User: What is the target?

Expert: It is a protein of the PD-(D/E)XK nuclease superfamily from Enterobacterales, possibly just one domain of it.

User: I have its sequence and that of a 73-residue minibinder.

Target: MISELTFSRKFTSFWNQLLPNANNFIRIINGSLIEDVYPPLDDSANRSNNVFVNECAFNLYTAIQNDSLDRNILSAHDIFHHADFQAVFEKTKEYLQRFAYGSNFKLPLSMIEYNTIREIARNILSRYGMENQIEVSPQFDGCGVINNSYGDIYYSNVLVEIKSGDRKFSVYDLRQVLIYFTLNFYSKNKRNIKRFELFNPRMGITYSDTIVNLCKELAFIQPEELYFEIMNSITEENFIVTEMQR

Starting binder: MIEKAKELVKMAEGSPVAMEIALNFVDFMAKVLSSGMSPEKKEKRLERYLERYERGVKLILEKEAEEKAKKKQ

This is the structural model for those sequences.
Amino acid sequence: MISELTFSRKFTSFWNQLLPNANNFIRIINGSLIEDVYPPLDDSANRSNNVFVNECAFNLYTAIQNDSLDRNILSAHDIFHHADFQAVFEKTKEYLQRFAYGSNFKLPLSMIEYNTIREIARNILSRYGMENQIEVSPQFDGCGVINNSYGDIYYSNVLVEIKSGDRKFSVYDLRQVLIYFTLNFYSKNKRNIKRFELFNPRMGITYSDTIVNLCKELAFIQPEELYFEIMNSITEENFIVTEMQR
Amino acid sequence: MIEKAKELVKMAEGSPVAMEIALNFVDFMAKVLSSGMSPEKKEKRLERYLERYERGVKLILEKEAEEKAKKKQ
């Protein structure tokens, strides 16, 4: 079994066949459909630590959104020596050290990188913190070759993915949300997801759309037909062997 | 099916985006034909995908024609 992130980044032949318009549509998204909501953060720090910074920022956001930490911590003069922040930092370190994605980060972080953690968390809270029915890290039951998966934010029929990289959106981001829609559609306790949003709090950009339009643009079919194709593939007994050989 | 794939490619002539879609179908067809599926499953899968790719190529060409018409105004 593999993660939804691994599935979204691998099996290029499968994805290209399933989503024949993905390369074109991602160019349209990035060229015409992105909304600039604020200027990018000025964080010309070492990009090799971005995975840690981004994950730590989301964990900080999560702790505040779930009332495990007081949001006033974001305004503290010396947040980075605050015991509650250090707890989030250490949990992030332990989590990432278990997994090889972005594995070459180097600690300690620079002061610029610490400030970026705070600013990303603040920007996520600013955009979503006032919603009444926010679910952080919504779980989707795994199926076939895909493990249990976690989105970033769900509220009001909108699934939000936080993409805190220093680049615009990619086809991998679109594949990832399609996996979540598929797992959700076949789950026992499915959410009534109607729309999705990709939000980059580092660059201050967003793209949102309906699931129906996304599937029509990527694959020229309705969502349920696309989900059926994905589900059949991830439950096929020899999928990994077949697609790894391509 | 090969003749239908040739027709799809011909339909996409003059559009790099539509041509990419049409050629992706040709690659898909080659992979399905070389797979271990039964002949019946191969045929159904190729027909379903061909209908979808034809719809996609037509939509792309229509959008491109609309964009060209707007620029001439």

What does the site look like?

Expert: It joins two stretches of the target, roughly Asn16 to Arg27 and Lys216 to Glu229, with Arg246 also in reach. Loops supply the nonpolar Pro20, Phe220 and Ile221, and helices supply Gln17 and the acidic Glu217, Glu225 and Glu229. The binder faces this with helices 2 and 3. All structures and binding effects here are computed by a model, and none is measured.

User: What happens with E20V?

Expert: Predicted binding is essentially unchanged. The binder's Glu20, on helix 2, hydrogen bonds to target Asn23, while valine has no polar tip and finds no lasting contact. That bond appears dispensable. The starting design remains the incumbent, the best so far and the basis for the next variant.

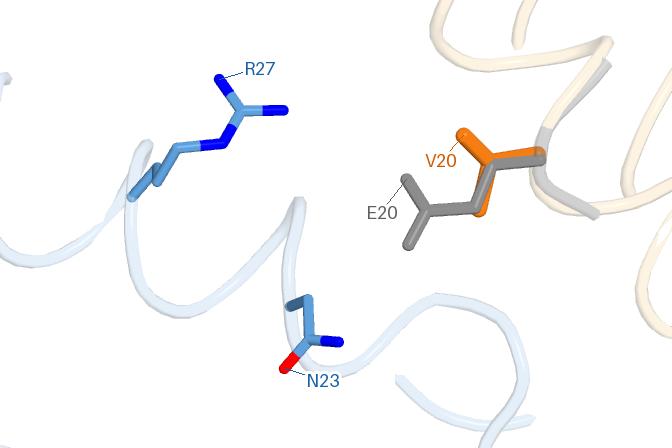
E20V beside target Asn23 and Arg27, with the old side chain gray, the new one orange and target residues blue. These views use one predicted model apiece and draw its polar contacts as dashes; the text goes by what most predictions agree on, which may be fewer bonds.

User: And E20D/R52K/G56W?

Expert: This is a large predicted loss, and the incumbent stays. The model cannot place the variant reliably, so its contacts are unknown. Beforehand, the binder's Arg52 on helix 3 bonds to the backbone of target Leu18 and rests against Ile221, while binder Gly56 just grazes target Phe220. Lysine lacks arginine's broad hydrogen-bonding head, and tryptophan may not fit where glycine sits, but the swaps cannot be separated.

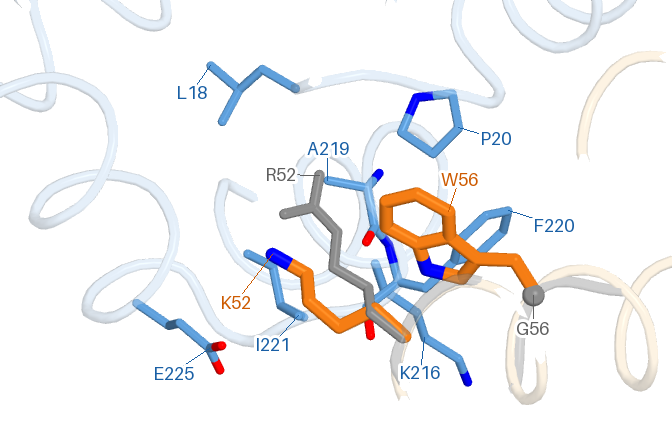
R52K and G56W laid onto the earlier pose, near target Leu18, Phe220 and Ile221.

User: What does N24T do?

Expert: It is predicted to strengthen binding and becomes the incumbent. The binder's Asn24, on helix 2, lightly touches target Asn16, Gln17 and Pro20, and threonine brushes only Asn16 and Gln17. Binder Tyr49 also loses its hydrogen bond to target Glu229. These contacts do not explain the gain.

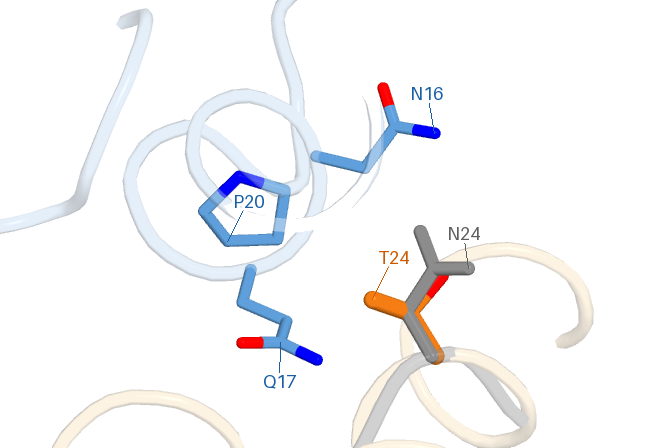
N24T near target Asn16, Gln17 and Pro20.

User: How about V17A/Y49F?

Expert: The variant is far less likely to bind, by the model, and is dropped. Binder Val17 on helix 2 lies against target Asn24, which alanine hardly reaches. Binder position 49 on helix 3 has only faint contacts with or without its hydroxyl. Meanwhile binder Arg52 trades its bonds to the backbone of target Gln17 and Leu18 for a salt bridge with Glu229, and binder Ile21 picks up target Asn21. The new contacts apparently cannot replace the lost packing and backbone bonds.

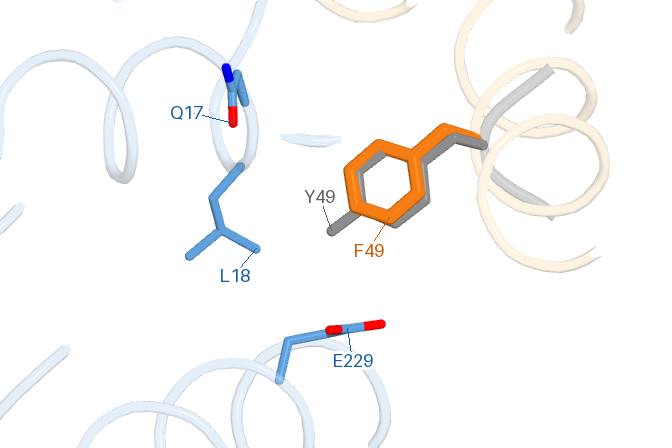
Y49F with target Gln17, Leu18 and Glu229.

User: What comes of F28N/R52F/Y53L?

Expert: Predicted binding weakens sharply, with no trustworthy placement, so the incumbent holds. There, binder Phe28 on helix 2 leans on target Gln17, and binder Tyr53 on helix 3 bonds to that residue's backbone and covers target Pro20. Neither phenylalanine at 52 nor leucine at 53 can donate a side-chain hydrogen bond, which may leave the target's backbone without partners.

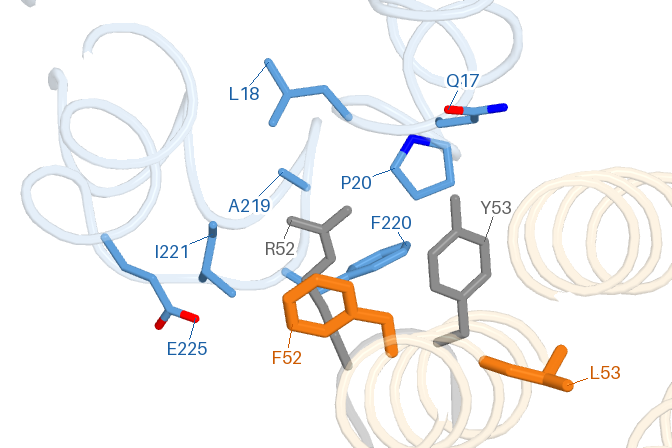
R52F and Y53L overlaid on the earlier pose, with target Gln17, Leu18, Pro20 and Ile221.

User: And F28W alone?

Expert: That is a predicted loss, and it is not kept. The binder's tryptophan sits against target Gln17 just as phenylalanine does, so the contacts offer no clear cause. The larger ring may simply fit less well.

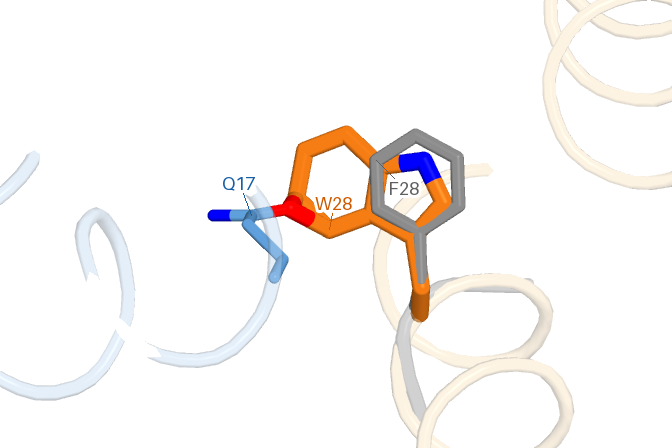
F28W beside target Gln17.

User: What about V17E/F28A/R52I?

Expert: The model makes binding much less likely and finds no dependable arrangement, so the incumbent stands. The swaps put a charge where the binder meets target Asn24, remove the ring next to target Gln17, and take away the arginine that bonds to the target's backbone. Any of these could contribute.

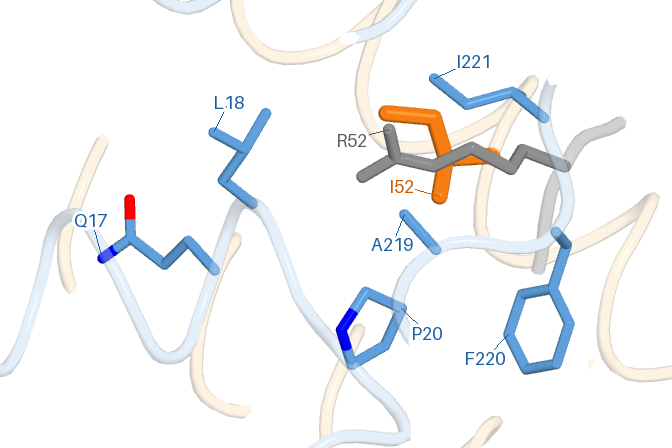
R52I with target Gln17, Leu18, Ala219 and Ile221.

User: How does I21L/T24P/R52A fare?

Expert: It brings a large predicted loss and is set aside, with no reliable picture of the complex. In the incumbent, binder Ile21 on helix 2 nestles against target Pro20 and Phe220. Leucine keeps the nonpolar character but changes the shape, proline at 24 probably disturbs the helix, and alanine cannot reproduce the reach of binder Arg52.

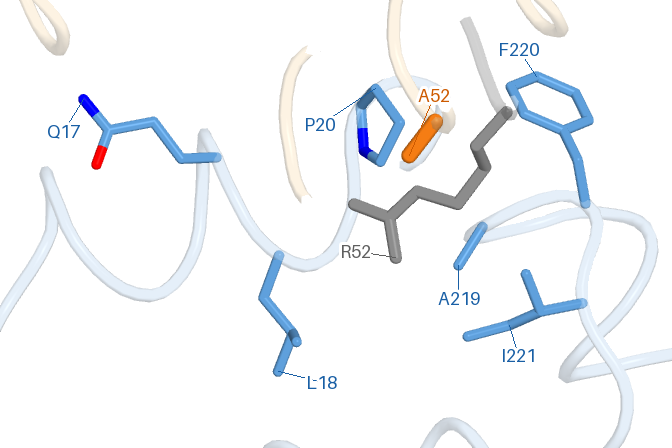
R52A near target Gln17, Leu18, Ala219 and Ile221.

User: What is the effect of F28Y/L59M?

Expert: The pair is predicted to strengthen binding, and both swaps enter the incumbent. Binder Tyr28 keeps the ring against target Gln17. On helix 3, binder Leu59 only skims target Phe220, whereas the longer, flexible methionine settles against both Phe220 and Lys216. That added packing is a plausible cause, though neither swap is tested alone.

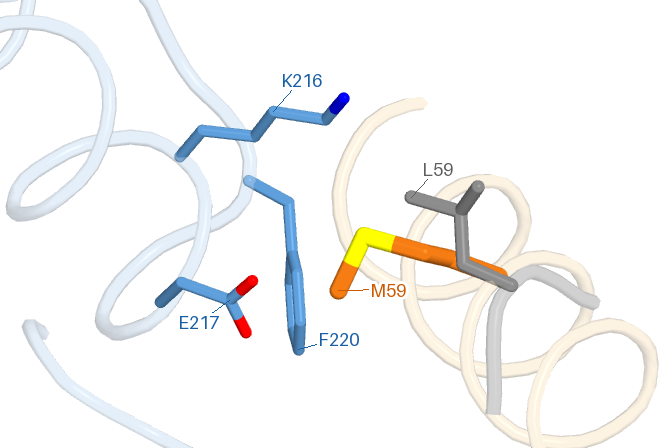
L59M with target Lys216, Glu217 and Phe220.

User: And K31V/R48E/Y53V?

Expert: Predicted binding weakens, so the incumbent is retained. Binder Lys31 on helix 2 bonds to target Ser13 but lies near the like-charged Arg246, and valine leaves only a slight touch on Arg246. Binder Arg48 on helix 3 forms a salt bridge with target Glu229, which glutamate cannot do. Valine at 53 loses hold of target Gln17 and Pro20. Binder Tyr49 replaces Arg52 at the Gln17 backbone and binder Thr24 meets Pro20, but this seems insufficient.

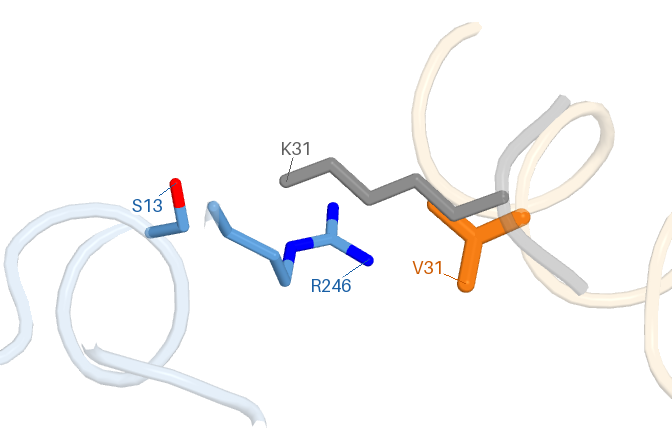
K31V near target Ser13 and Arg246.

User: What about K41E/Y53M?

Expert: The prediction comes out about level, and neither swap is adopted here. Binder position 41, on helix 3, has no persistent target contact with either charge. Methionine at 53 gives up tyrosine's bond to the target Gln17 backbone but spans target Pro20 and Phe220. Binder Tyr49 now bonds to that backbone while Arg52 lets go of it, and binder Ile21 leaves Pro20. It looks like an even trade.

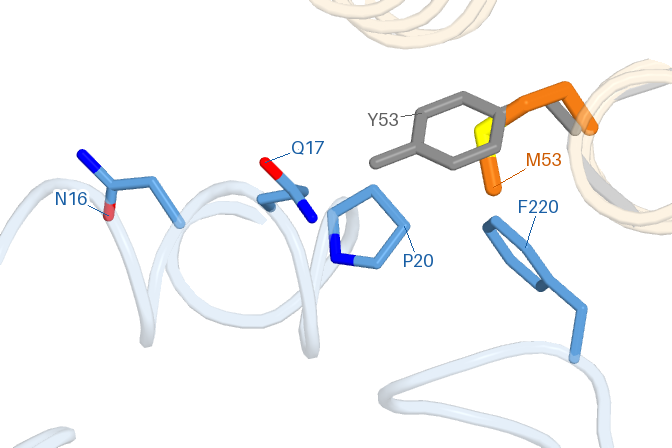
Y53M with target Gln17, Pro20 and Phe220.

User: How does E20N/K31Q/Y53M do?

Expert: It gives a predicted gain and becomes the incumbent. Binder Met53 brings the same rearrangement as before, binder Tyr28 loses its packing on target Gln17, and binder Asn20 makes no stable contact. Binder Gln31 gives up lysine's bond to target Ser13 and instead hydrogen bonds to Gln17 and Arg246. Turning a likely repulsion into a bond is the most appealing explanation, although K31Q is not isolated.

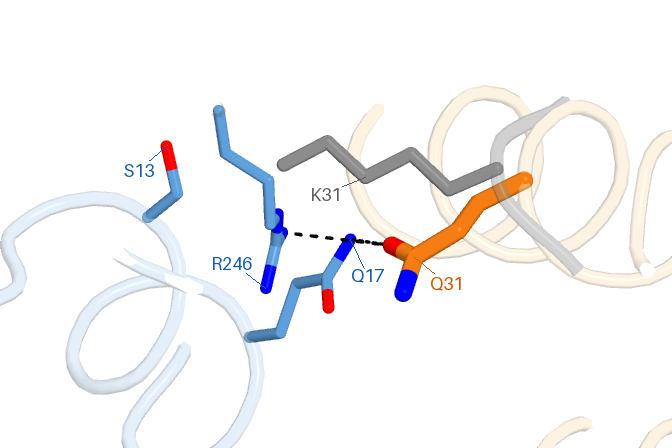
K31Q with target Ser13, Gln17 and Arg246.

User: What does R48Y/Y49F/K63Q change?

Expert: Predicted binding barely moves, and the incumbent stays. Binder Arg48 loses its salt bridges to target Glu225 and Glu229, and position 49 loses its bond to the Gln17 backbone. On helix 3, binder Lys63's salt bridge with target Glu217 becomes a neutral hydrogen bond. Helix 2 may compensate, since binder Asn20 and Thr24 engage target Pro20 and binder Tyr28 returns to Gln17. Tolerance of Y49F here also hints that V17A matters in the earlier pair, though the background differs.

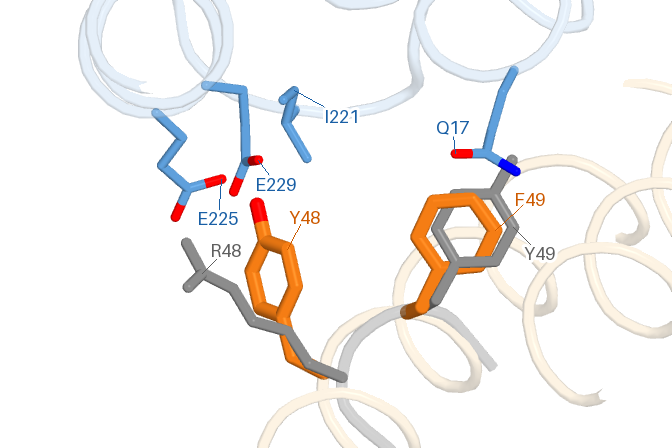
R48Y and Y49F near target Gln17, Ile221, Glu225 and Glu229.

User: And I21D/R48E/R52A?

Expert: These are predicted to weaken binding greatly, leaving no credible docked structure, and are discarded. Aspartate puts a charge where binder Ile21 meets target Phe220, and glutamate at 48 would face the target's own Glu225 and Glu229. Alanine removes binder Arg52, which in the incumbent bonds to the backbone of target Leu18 and Ala219 and lies against Phe220 and Ile221. Each looks unfavorable, but their shares are unknown.

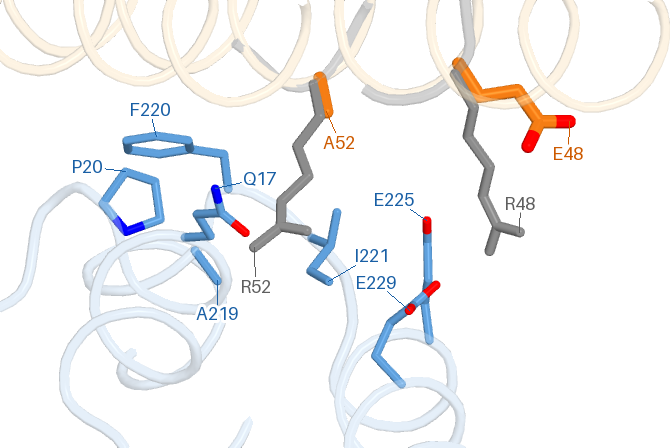
R52A and R48E superimposed on the earlier pose, near target Ala219, Phe220, Glu225 and Glu229.

User: What happens with Q31E/M53I/G56H?

Expert: By the model, binding becomes far less likely and the placement is uncertain, so the incumbent remains. Glutamate at binder position 31 could suit target Arg246, but it lacks glutamine's hydrogen-bond donor. Branched isoleucine may not span target Pro20 and Phe220 as methionine does. Histidine at 56, like tryptophan earlier, may crowd Phe220.

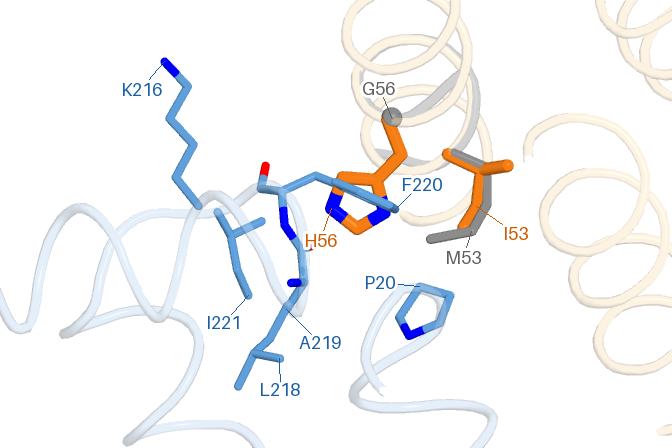
G56H and M53I placed on the earlier pose, with target Pro20, Ala219 and Phe220.

User: And M59Y?

Expert: There is no real predicted change, so methionine stays. The binder's tyrosine keeps the packing on target Lys216 and Phe220 and adds both packing and a hydrogen bond with Glu217. However, binder Arg52 and Met53 lose their packing on Phe220, which may cancel the benefit.

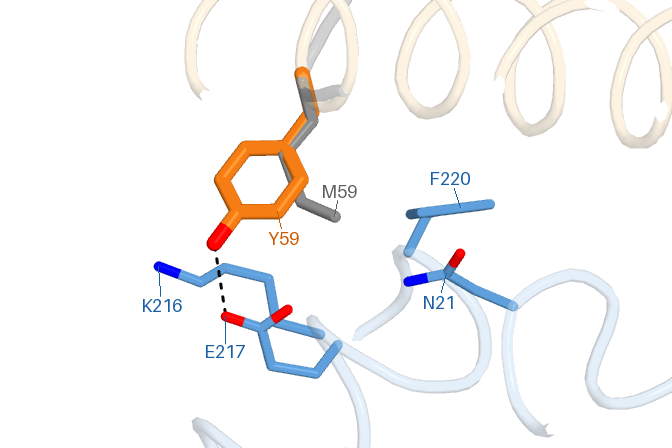
M59Y with target Lys216, Glu217 and Phe220.

User: Which design is best overall?

Expert: The incumbent, carrying E20N/N24T/F28Y/K31Q/Y53M/L59M. It is far more likely to bind than the start, by the model, and its interface is predicted with confidence.

Final binder: MIEKAKELVKMAEGSPVAMNIALTFVDYMAQVLSSGMSPEKKEKRLERYLERMERGVKMILEKEAEEKAKKKQ

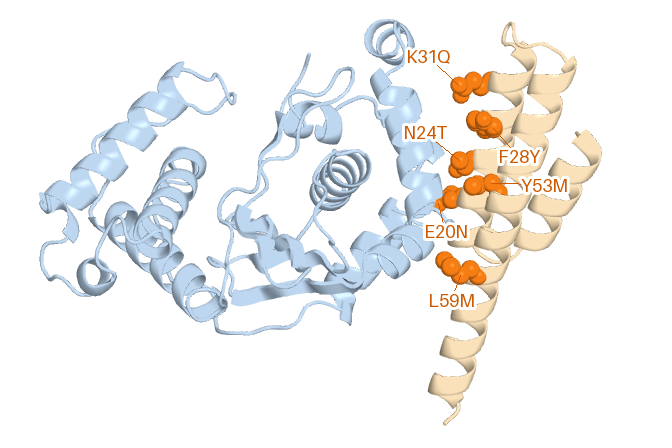
The whole final complex, with the target pale blue, the binder pale orange and side chains that differ from the start as orange spheres.

User: So what does this target want from a binder?

Expert: The predictions favor nonpolar cover for target Pro20 and Phe220, supplied by binder Ile21, Met53 and Met59, with tyrosine also acceptable at 53 or 59. They favor hydrogen bonds to the target's backbone, from binder Tyr49, Arg55 and especially Arg52. Every variant replacing Arg52 shows a large predicted loss, though always alongside other swaps.

On helix 2 of the binder, they favor valine at 17 against target Asn24, threonine over asparagine at 24, phenylalanine or tyrosine at 28, and neutral glutamine at 31 between target Gln17 and Arg246. Binder Arg48 and Lys63 complement the target's glutamates but appear replaceable by suitable neutral residues, and positions 20 and 41 seem tolerant.

The predictions argue against tryptophan at binder position 28. Less certainly, since these come only in combinations, they also argue against shrinking Val17, acidic residues at 21 or 48, proline within helix 2, and bulk in place of Gly56.